Engineer: The target is LOB domain-containing protein 9 from Arabidopsis thaliana: MDVSRVNVKRAPCALCTTKNKRCPKKCDFAPYFPAERKGEYENAHKLFGTSNIIKMMRFASKDKQRDMLASSILMEGDAWKKDPARGGFGMIQKLKWQIELRKIYLNELKEKIKVEKEKTELRL

The starting minibinder is: MSPQIVFLLYLANAYLKSIKRSGDVDLAIAKFENLKDIVSELRELAKDTGDREEVEELADEMEREAEEAVEEKIRESQ

In silico complex, binder last:
């Protein structure tokens, strides 16, 4: 016997469901937009449109890139529903600014440590 | 073109469409401010890439269209 595997078929992914299309067994989108996230996907669909979501996903060739892109798409759709003026982009920019300020502080600290080490070596 | 640039291009376009469809002038202005932030990030990400010229052309056009849409809504509200 081989496995004539009795597949417990997963539910159609959120993207295929929104298109009213059959979800193939090896759907390119099912790992990123599973049926369990249908509500999130619907918000992203309202923001971008499924056609555009498909086009965006085509630019990500690596699994990690696809994961990051899909997460961004879903996050923005959810944030858009909650606050259409600001969405998620305002928060991302605020966090980027905070990261840059921390990098500047770290570099200043690293430079102070380097200067103190050089002073200690010269006294030897 | 990197997936991050592509994402921001589509997001900027979604903001542009939302500005054009908005009936609330204050909301349209707030969306325009966010669109400007998005296109500023696009320009920064693309500046040292082979996509720089294309991204800047798209950003300029989207920003121009959004500005025109907001200005029209302001005139209509007066």
């Amino acid at each position: 016997m081989d496995v004539s595997r009795v597949n417990v078929k997963r539910a159609p992914c959120a993207l295929c469901t929104t298109k009213n299309k059959r979800c193939p067994k090896k759907c390119d989108f099912a790992p990123y937009f599973p049926a369990e996230r249908k509500g999130e996907y619907e918000n992203a669909h309202k923001l971008f449109g499924t056609s555009n979501i498909i086009k965006m996903m085509r630019f990500a060739s690596k699994d990690k890139q696809r994961d990051m892109l899909a997460s961004s798409i879903l996050m923005e759709g959810d944030a858009w529903k909650k606050d259409p003026a600001r969405g998620g982009f305002g928060m991302i920019q605020k966090l980027k600014w905070q990261i840059e300020l921390r990098k500047i502080y770290l570099n200043e600290l690293k430079e102070k440590i380097k200067v103190e080490k050089e002073k200690t070596e010269l006294r030897l | 073109m990197s997936p991050q640039i592509v994402f921001l291009l589509y997001l900027a376009n979604a903001y542009l469409k939302s500005i054009k469809r908005s009936g609330d002038v204050d909301l349209a202005i707030a969306k325009f401010e966010n669109l400007k932030d998005i296109v500023s990030e696009l320009r920064e990400l693309a500046k040292d890439t082979g996509d720089r010229e294309e991204v800047e052309e798209l950003a300029d056009e989207m920003e121009r269209e959004a500005e025109e849409a907001v200005e029209e809504k302001i005139r209509e509200s007066q």

Analyst: All structures and binding outcomes here are computed predictions, not measurements.

Engineer: The first round is N34T, in binder helix 2. N34 hydrogen-bonds to the target's A85 backbone and rests against its R86. Is the substitution likely to harm binding?

Analyst: No, it is predicted to help, and is carried forward. Threonine keeps both contacts, while binder Y15 leaves target W80. The contacts don't explain the gain.

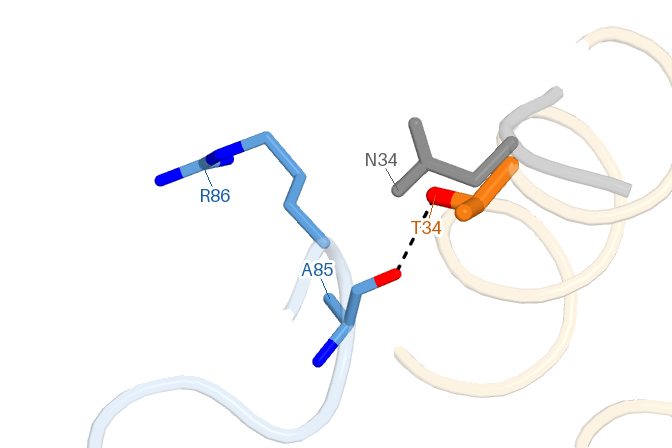
N34T beside target A85 and R86, with the old side chain gray, the new one orange and target residues blue. Only one of the repeated predictions is pictured each time, with dashes for its possible hydrogen bonds; the text counts only contacts that most of the models share.

Engineer: Next is Y10F/K31M/D37E/E54R. Y10, in helix 1, touches target N52, K55 and M56. In helix 2, K31 meets target P84 and D37 target F89. E54, in helix 3, has no lasting contact. Could this weaken the interaction?

Analyst: Unlikely; predicted binding stays similar, so the set is dropped. F10 keeps tyrosine's partners, suggesting the hydroxyl is dispensable. E37 gains a salt bridge to target R86, perhaps offset by M31 only grazing the target.

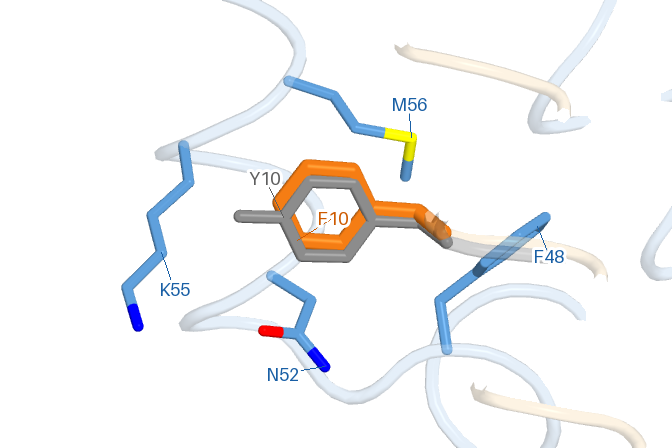
Y10F among target F48, N52, K55 and M56.

Engineer: T34S/L58M/E61S changes the threonine on target A85 and R86, plus two helix 3 residues outside the interface. How should it rank against the best design so far?

Analyst: Level in predicted binding, so T34 stays. Serine keeps the hydrogen bond but stops packing against target R86, apparently at little cost.

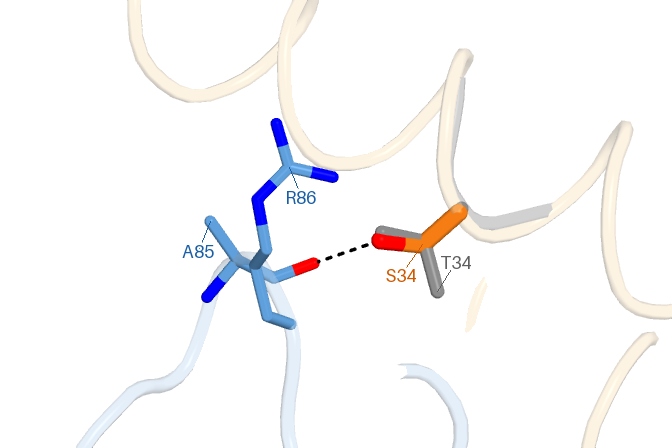
T34S with target A85 and R86.

Engineer: In helix 1, P3 touches target A60 and Q65, and V6 target M56 and F59. D37 lies against target F89. Does P3N/V6F/D37I compromise recognition?

Analyst: Yes, modelled recognition suffers. N3 hydrogen-bonds to target Q65 and trades A60 for F59, F6 keeps valine's partners, and I37 adds target Q93. Binder F7 loses target E76. A polar residue at 3 or bulk at 6 may unsettle helix 1, but neither is isolated.

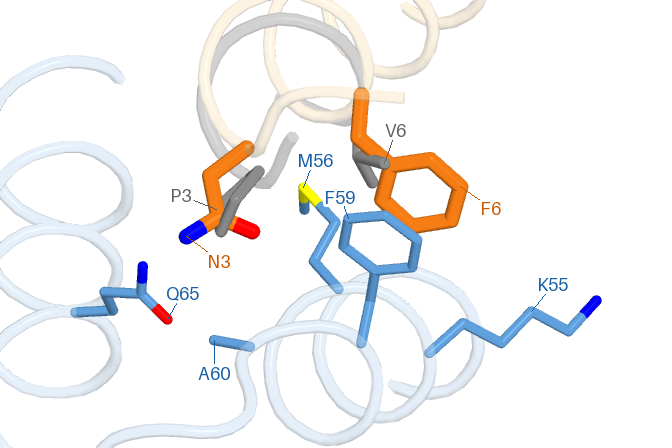
P3N/V6F near target K55, M56, F59, A60 and Q65.

Engineer: Is binding preserved with D37Q alone, at that contact with target F89?

Analyst: Yes, essentially preserved in the prediction, and D37 stays. Glutamine still meets target F89, while binder L8 and E41 leave it. The negative charge seems unnecessary here.

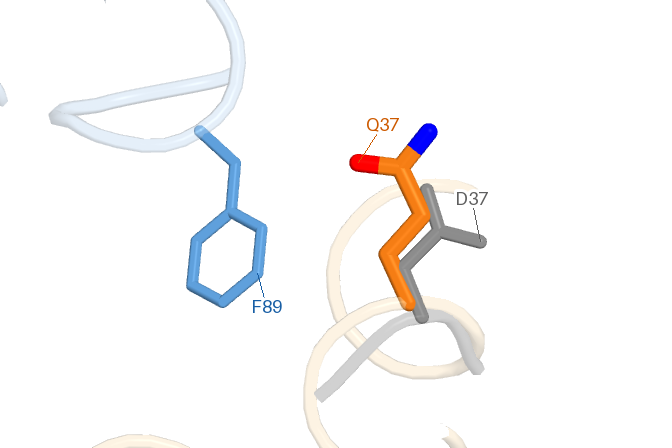
D37Q against target F89.

Engineer: Take P3V/Y10F/K31R. P3 sits on target A60 and Q65, Y10 on target N52, K55 and M56, and K31 on target P84. Is this likely to be harmful?

Analyst: No, it is expected to benefit binding and becomes the best design so far. V3 adds target L69, F10 keeps the same partners, and R31 hydrogen-bonds to the target's P84 backbone and touches its A85. Valine may extend the nonpolar patch while arginine secures the loop, though their shares can't be separated.

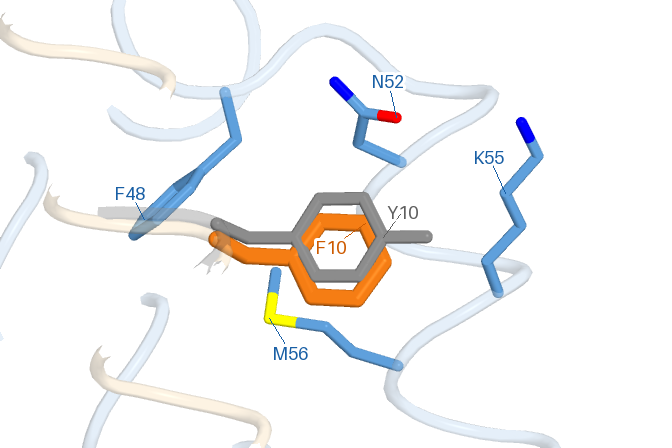
Y10F facing target F48, N52, K55 and M56.

Engineer: In N13D/S18R/S40A/S77A, only S18, in helix 1, starts with any contact, brushing target W80. Could these weaken the interaction?

Analyst: Yes, they are predicted to weaken it. R18 lies on target W80 and hydrogen-bonds to the target's K46 and L47 backbones. But binder Y15 loses target W80, and D37 loses target F89 and a salt bridge to target R86. Those losses may outweigh the new bonds; which substitution causes them is unclear.

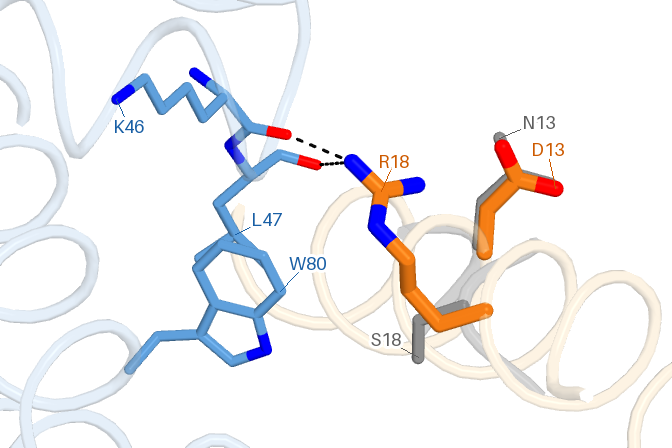
S18R/N13D with target K46, L47 and W80.

Engineer: T34V removes the hydroxyl from the residue bonded to target A85 and touching target R86. Where should it rank?

Analyst: Level with the best design so far in computed binding, so T34 remains. Valine exchanges both contacts for target G90, and binder L8 and L11 reach target F89. Nonpolar packing may compensate for the hydrogen bond.

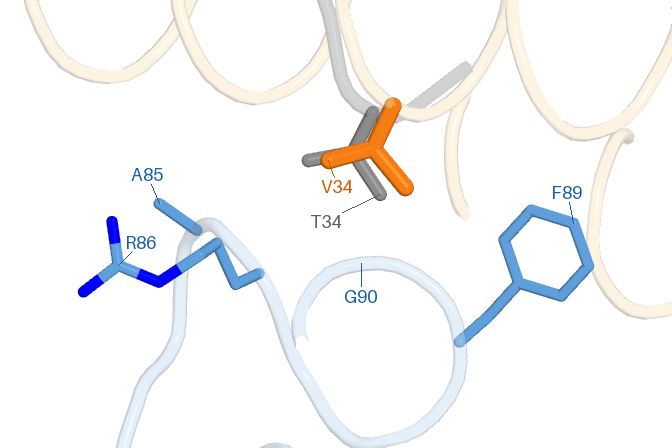
T34V near target A85, R86, F89 and G90.

Engineer: Now Y15I/S18R/E57R/E65Q. Y15, in helix 1, touches target W80 and hydrogen-bonds to the target's R86 and G87 backbones. S18 skims target W80, and both helix 3 glutamates lack steady contacts. Is recognition compromised?

Analyst: No, predicted recognition improves slightly, and all four are kept. I15 gives up the hydrogen bonds but holds target W80, R18 lies against target L47 and W80, and binder T34 also reaches that tryptophan. Enclosing its ring may help, but S18R also appeared in a losing set and can't take sole credit.

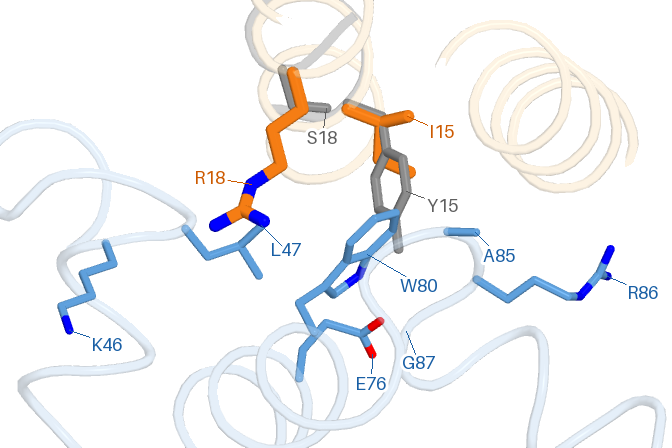
Y15I/S18R amid target K46, L47, E76, W80, A85, R86 and G87.

Engineer: V3 now touches target A60, Q65 and L69, I15 target W80, and T34 target W80, A85 and R86. Binder loop residue G50 has no steady partner. Is binding preserved in V3P/I15Y/T34H/G50S?

Analyst: No, predicted binding falls sharply. P3 loses target L69 and H34 keeps only target R86, although Y15 regains a backbone bond. Helix 1 also loses contacts with target L47 and E76. Tyrosine served at 15 earlier, so proline and histidine are likelier culprits.

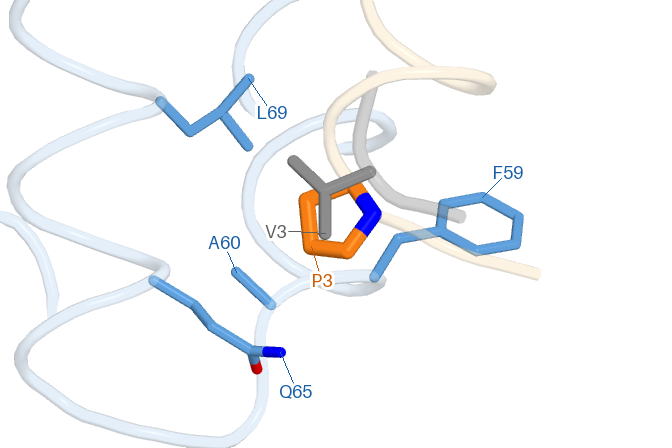
V3P beside target F59, A60, Q65 and L69.

Engineer: Is Q4R/R31Q/T34N likely to be harmful? Q4, in helix 1, has no steady contact, R31 holds target P84 and A85, and T34 meets target W80, A85 and R86.

Analyst: No, the prediction is neutral, and nothing is adopted. Q31 keeps the bond to target P84, N34 bonds to the target's A85 and R86 backbones, and R4 grazes target F89. Amides seem able to serve this loop too, so threonine's earlier advantage may depend on its neighbours.

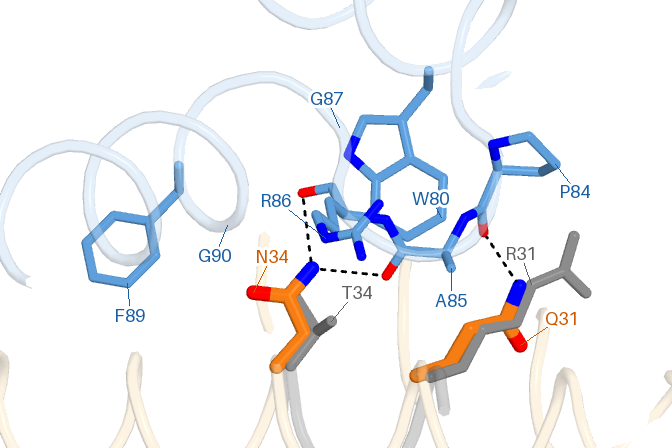
T34N/R31Q with target W80, P84, A85, R86, G87, F89 and G90.

Engineer: Consider V3P/R18A/L27I/D37S. V3 covers target A60, Q65 and L69, and R18 target L47 and W80. In helix 2, L27 meets target A85, and D37 target R86 and F89. Could this weaken the interaction?

Analyst: Yes, weaker binding is expected. P3 again loses target L69, A18 and I27 make no steady contact, and S37 loses the salt bridge while adding target Q93. Thinner packing at several sites is a plausible cause.

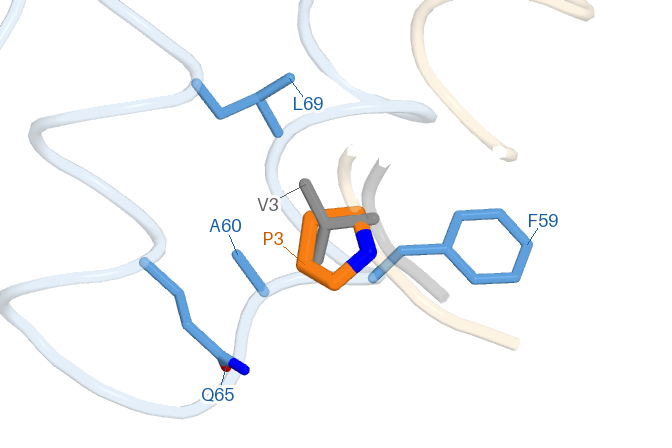
V3P and the target's F59, A60, Q65 and L69.

Engineer: How should D37V alone rank, given aspartate's salt bridge to target R86 and contact with target F89?

Analyst: Level in modelled binding, so D37 stays. Valine keeps target F89 without the salt bridge, suggesting that the charge pair contributes little.

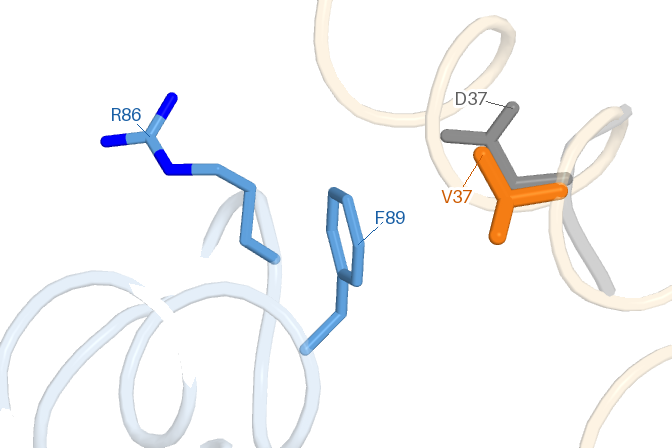
D37V with target R86 and F89.

Engineer: Does V6W/F10M/T34L/D37L compromise recognition? V6 touches target M56 and F59, and F10 target F48, N52, K55 and M56. T34 holds target W80, A85 and R86, and D37 target R86 and F89.

Analyst: Yes, severely, by the prediction. W6 loses target M56, M10 loses target F48 and K55, and the leucines forfeit the hydrogen bond and salt bridge. Binder F7 also leaves target E76. Valines shed those polar bonds harmlessly, so extra bulk at 6 or 34, or poorer packing at 10, seems more likely responsible.

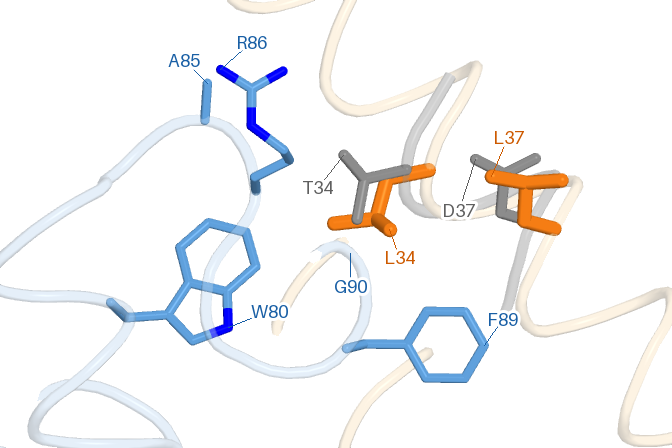
T34L/D37L near target W80, A85, R86, F89 and G90.

Engineer: Is binding preserved in F10I/I15V/I38Y? F10 has those same partners, I15 touches target W80, and I38, in helix 2, target F89.

Analyst: Yes, predicted binding is essentially preserved, and the best design so far stands. I10 keeps target F48, N52 and M56, V15 keeps target W80, and Y38 adds hydrogen bonds to target E76 and W80, perhaps balancing the smaller side chains. Binder F7 loses target E76 here too, so that loss isn't always costly.

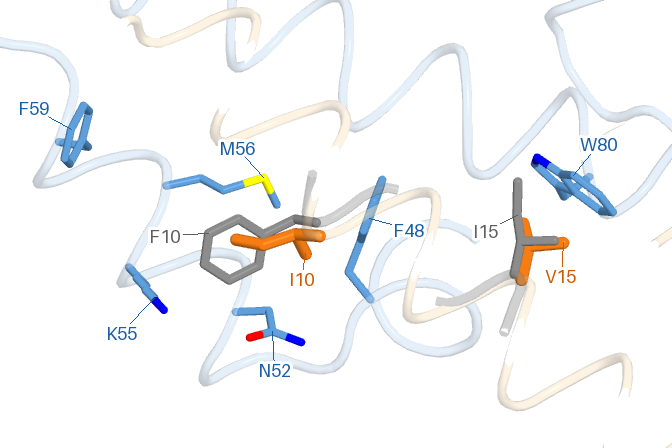
F10I/I15V among target F48, N52, K55, M56, F59 and W80.

Engineer: Which design is best overall?

Analyst: The one carrying P3V/Y10F/Y15I/S18R/K31R/N34T/E57R/E65Q, predicted to bind far better than the start, with a confidently modelled interface: MSVQIVFLLFLANAILKRIKRSGDVDLAIARFETLKDIVSELRELAKDTGDREEVERLADEMERQAEEAVEEKIRESQ

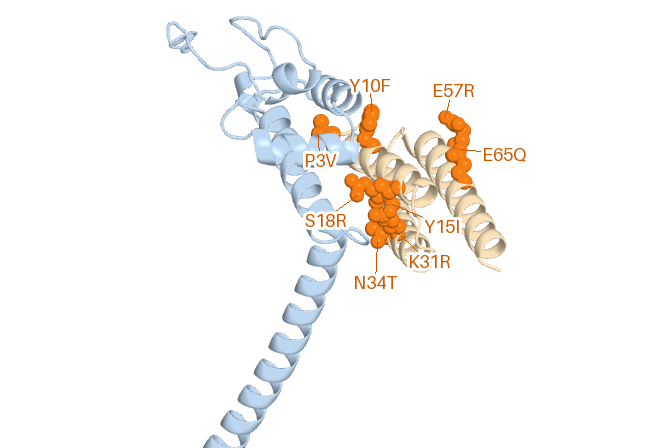
The final complex, with the target pale blue, the binder pale orange and side chains that differ from the start as orange spheres.

Engineer: What does this target want from a binder?

Analyst: The predictions favor a nonpolar face on helix 1. Binder V3, V6, F7, F10 and L11 cover the patch around target F48, M56, F59 and L69, while binder A14, I15 and the long R18 side chain cover target L47 and W80.

On helix 2, they favor hydrogen-bond donors at 31 and 34 for the target's P84 and A85 backbone, although compact valine also serves at 34. Binder L27 and I38 supply nonpolar packing on target A85 and F89. Position 37 tolerates acidic, amide or small nonpolar side chains.

They argue against proline or asparagine at 3, aromatics at 6, histidine or leucine at 34, and trimming R18 to alanine, though each warning comes from substitutions made in combination.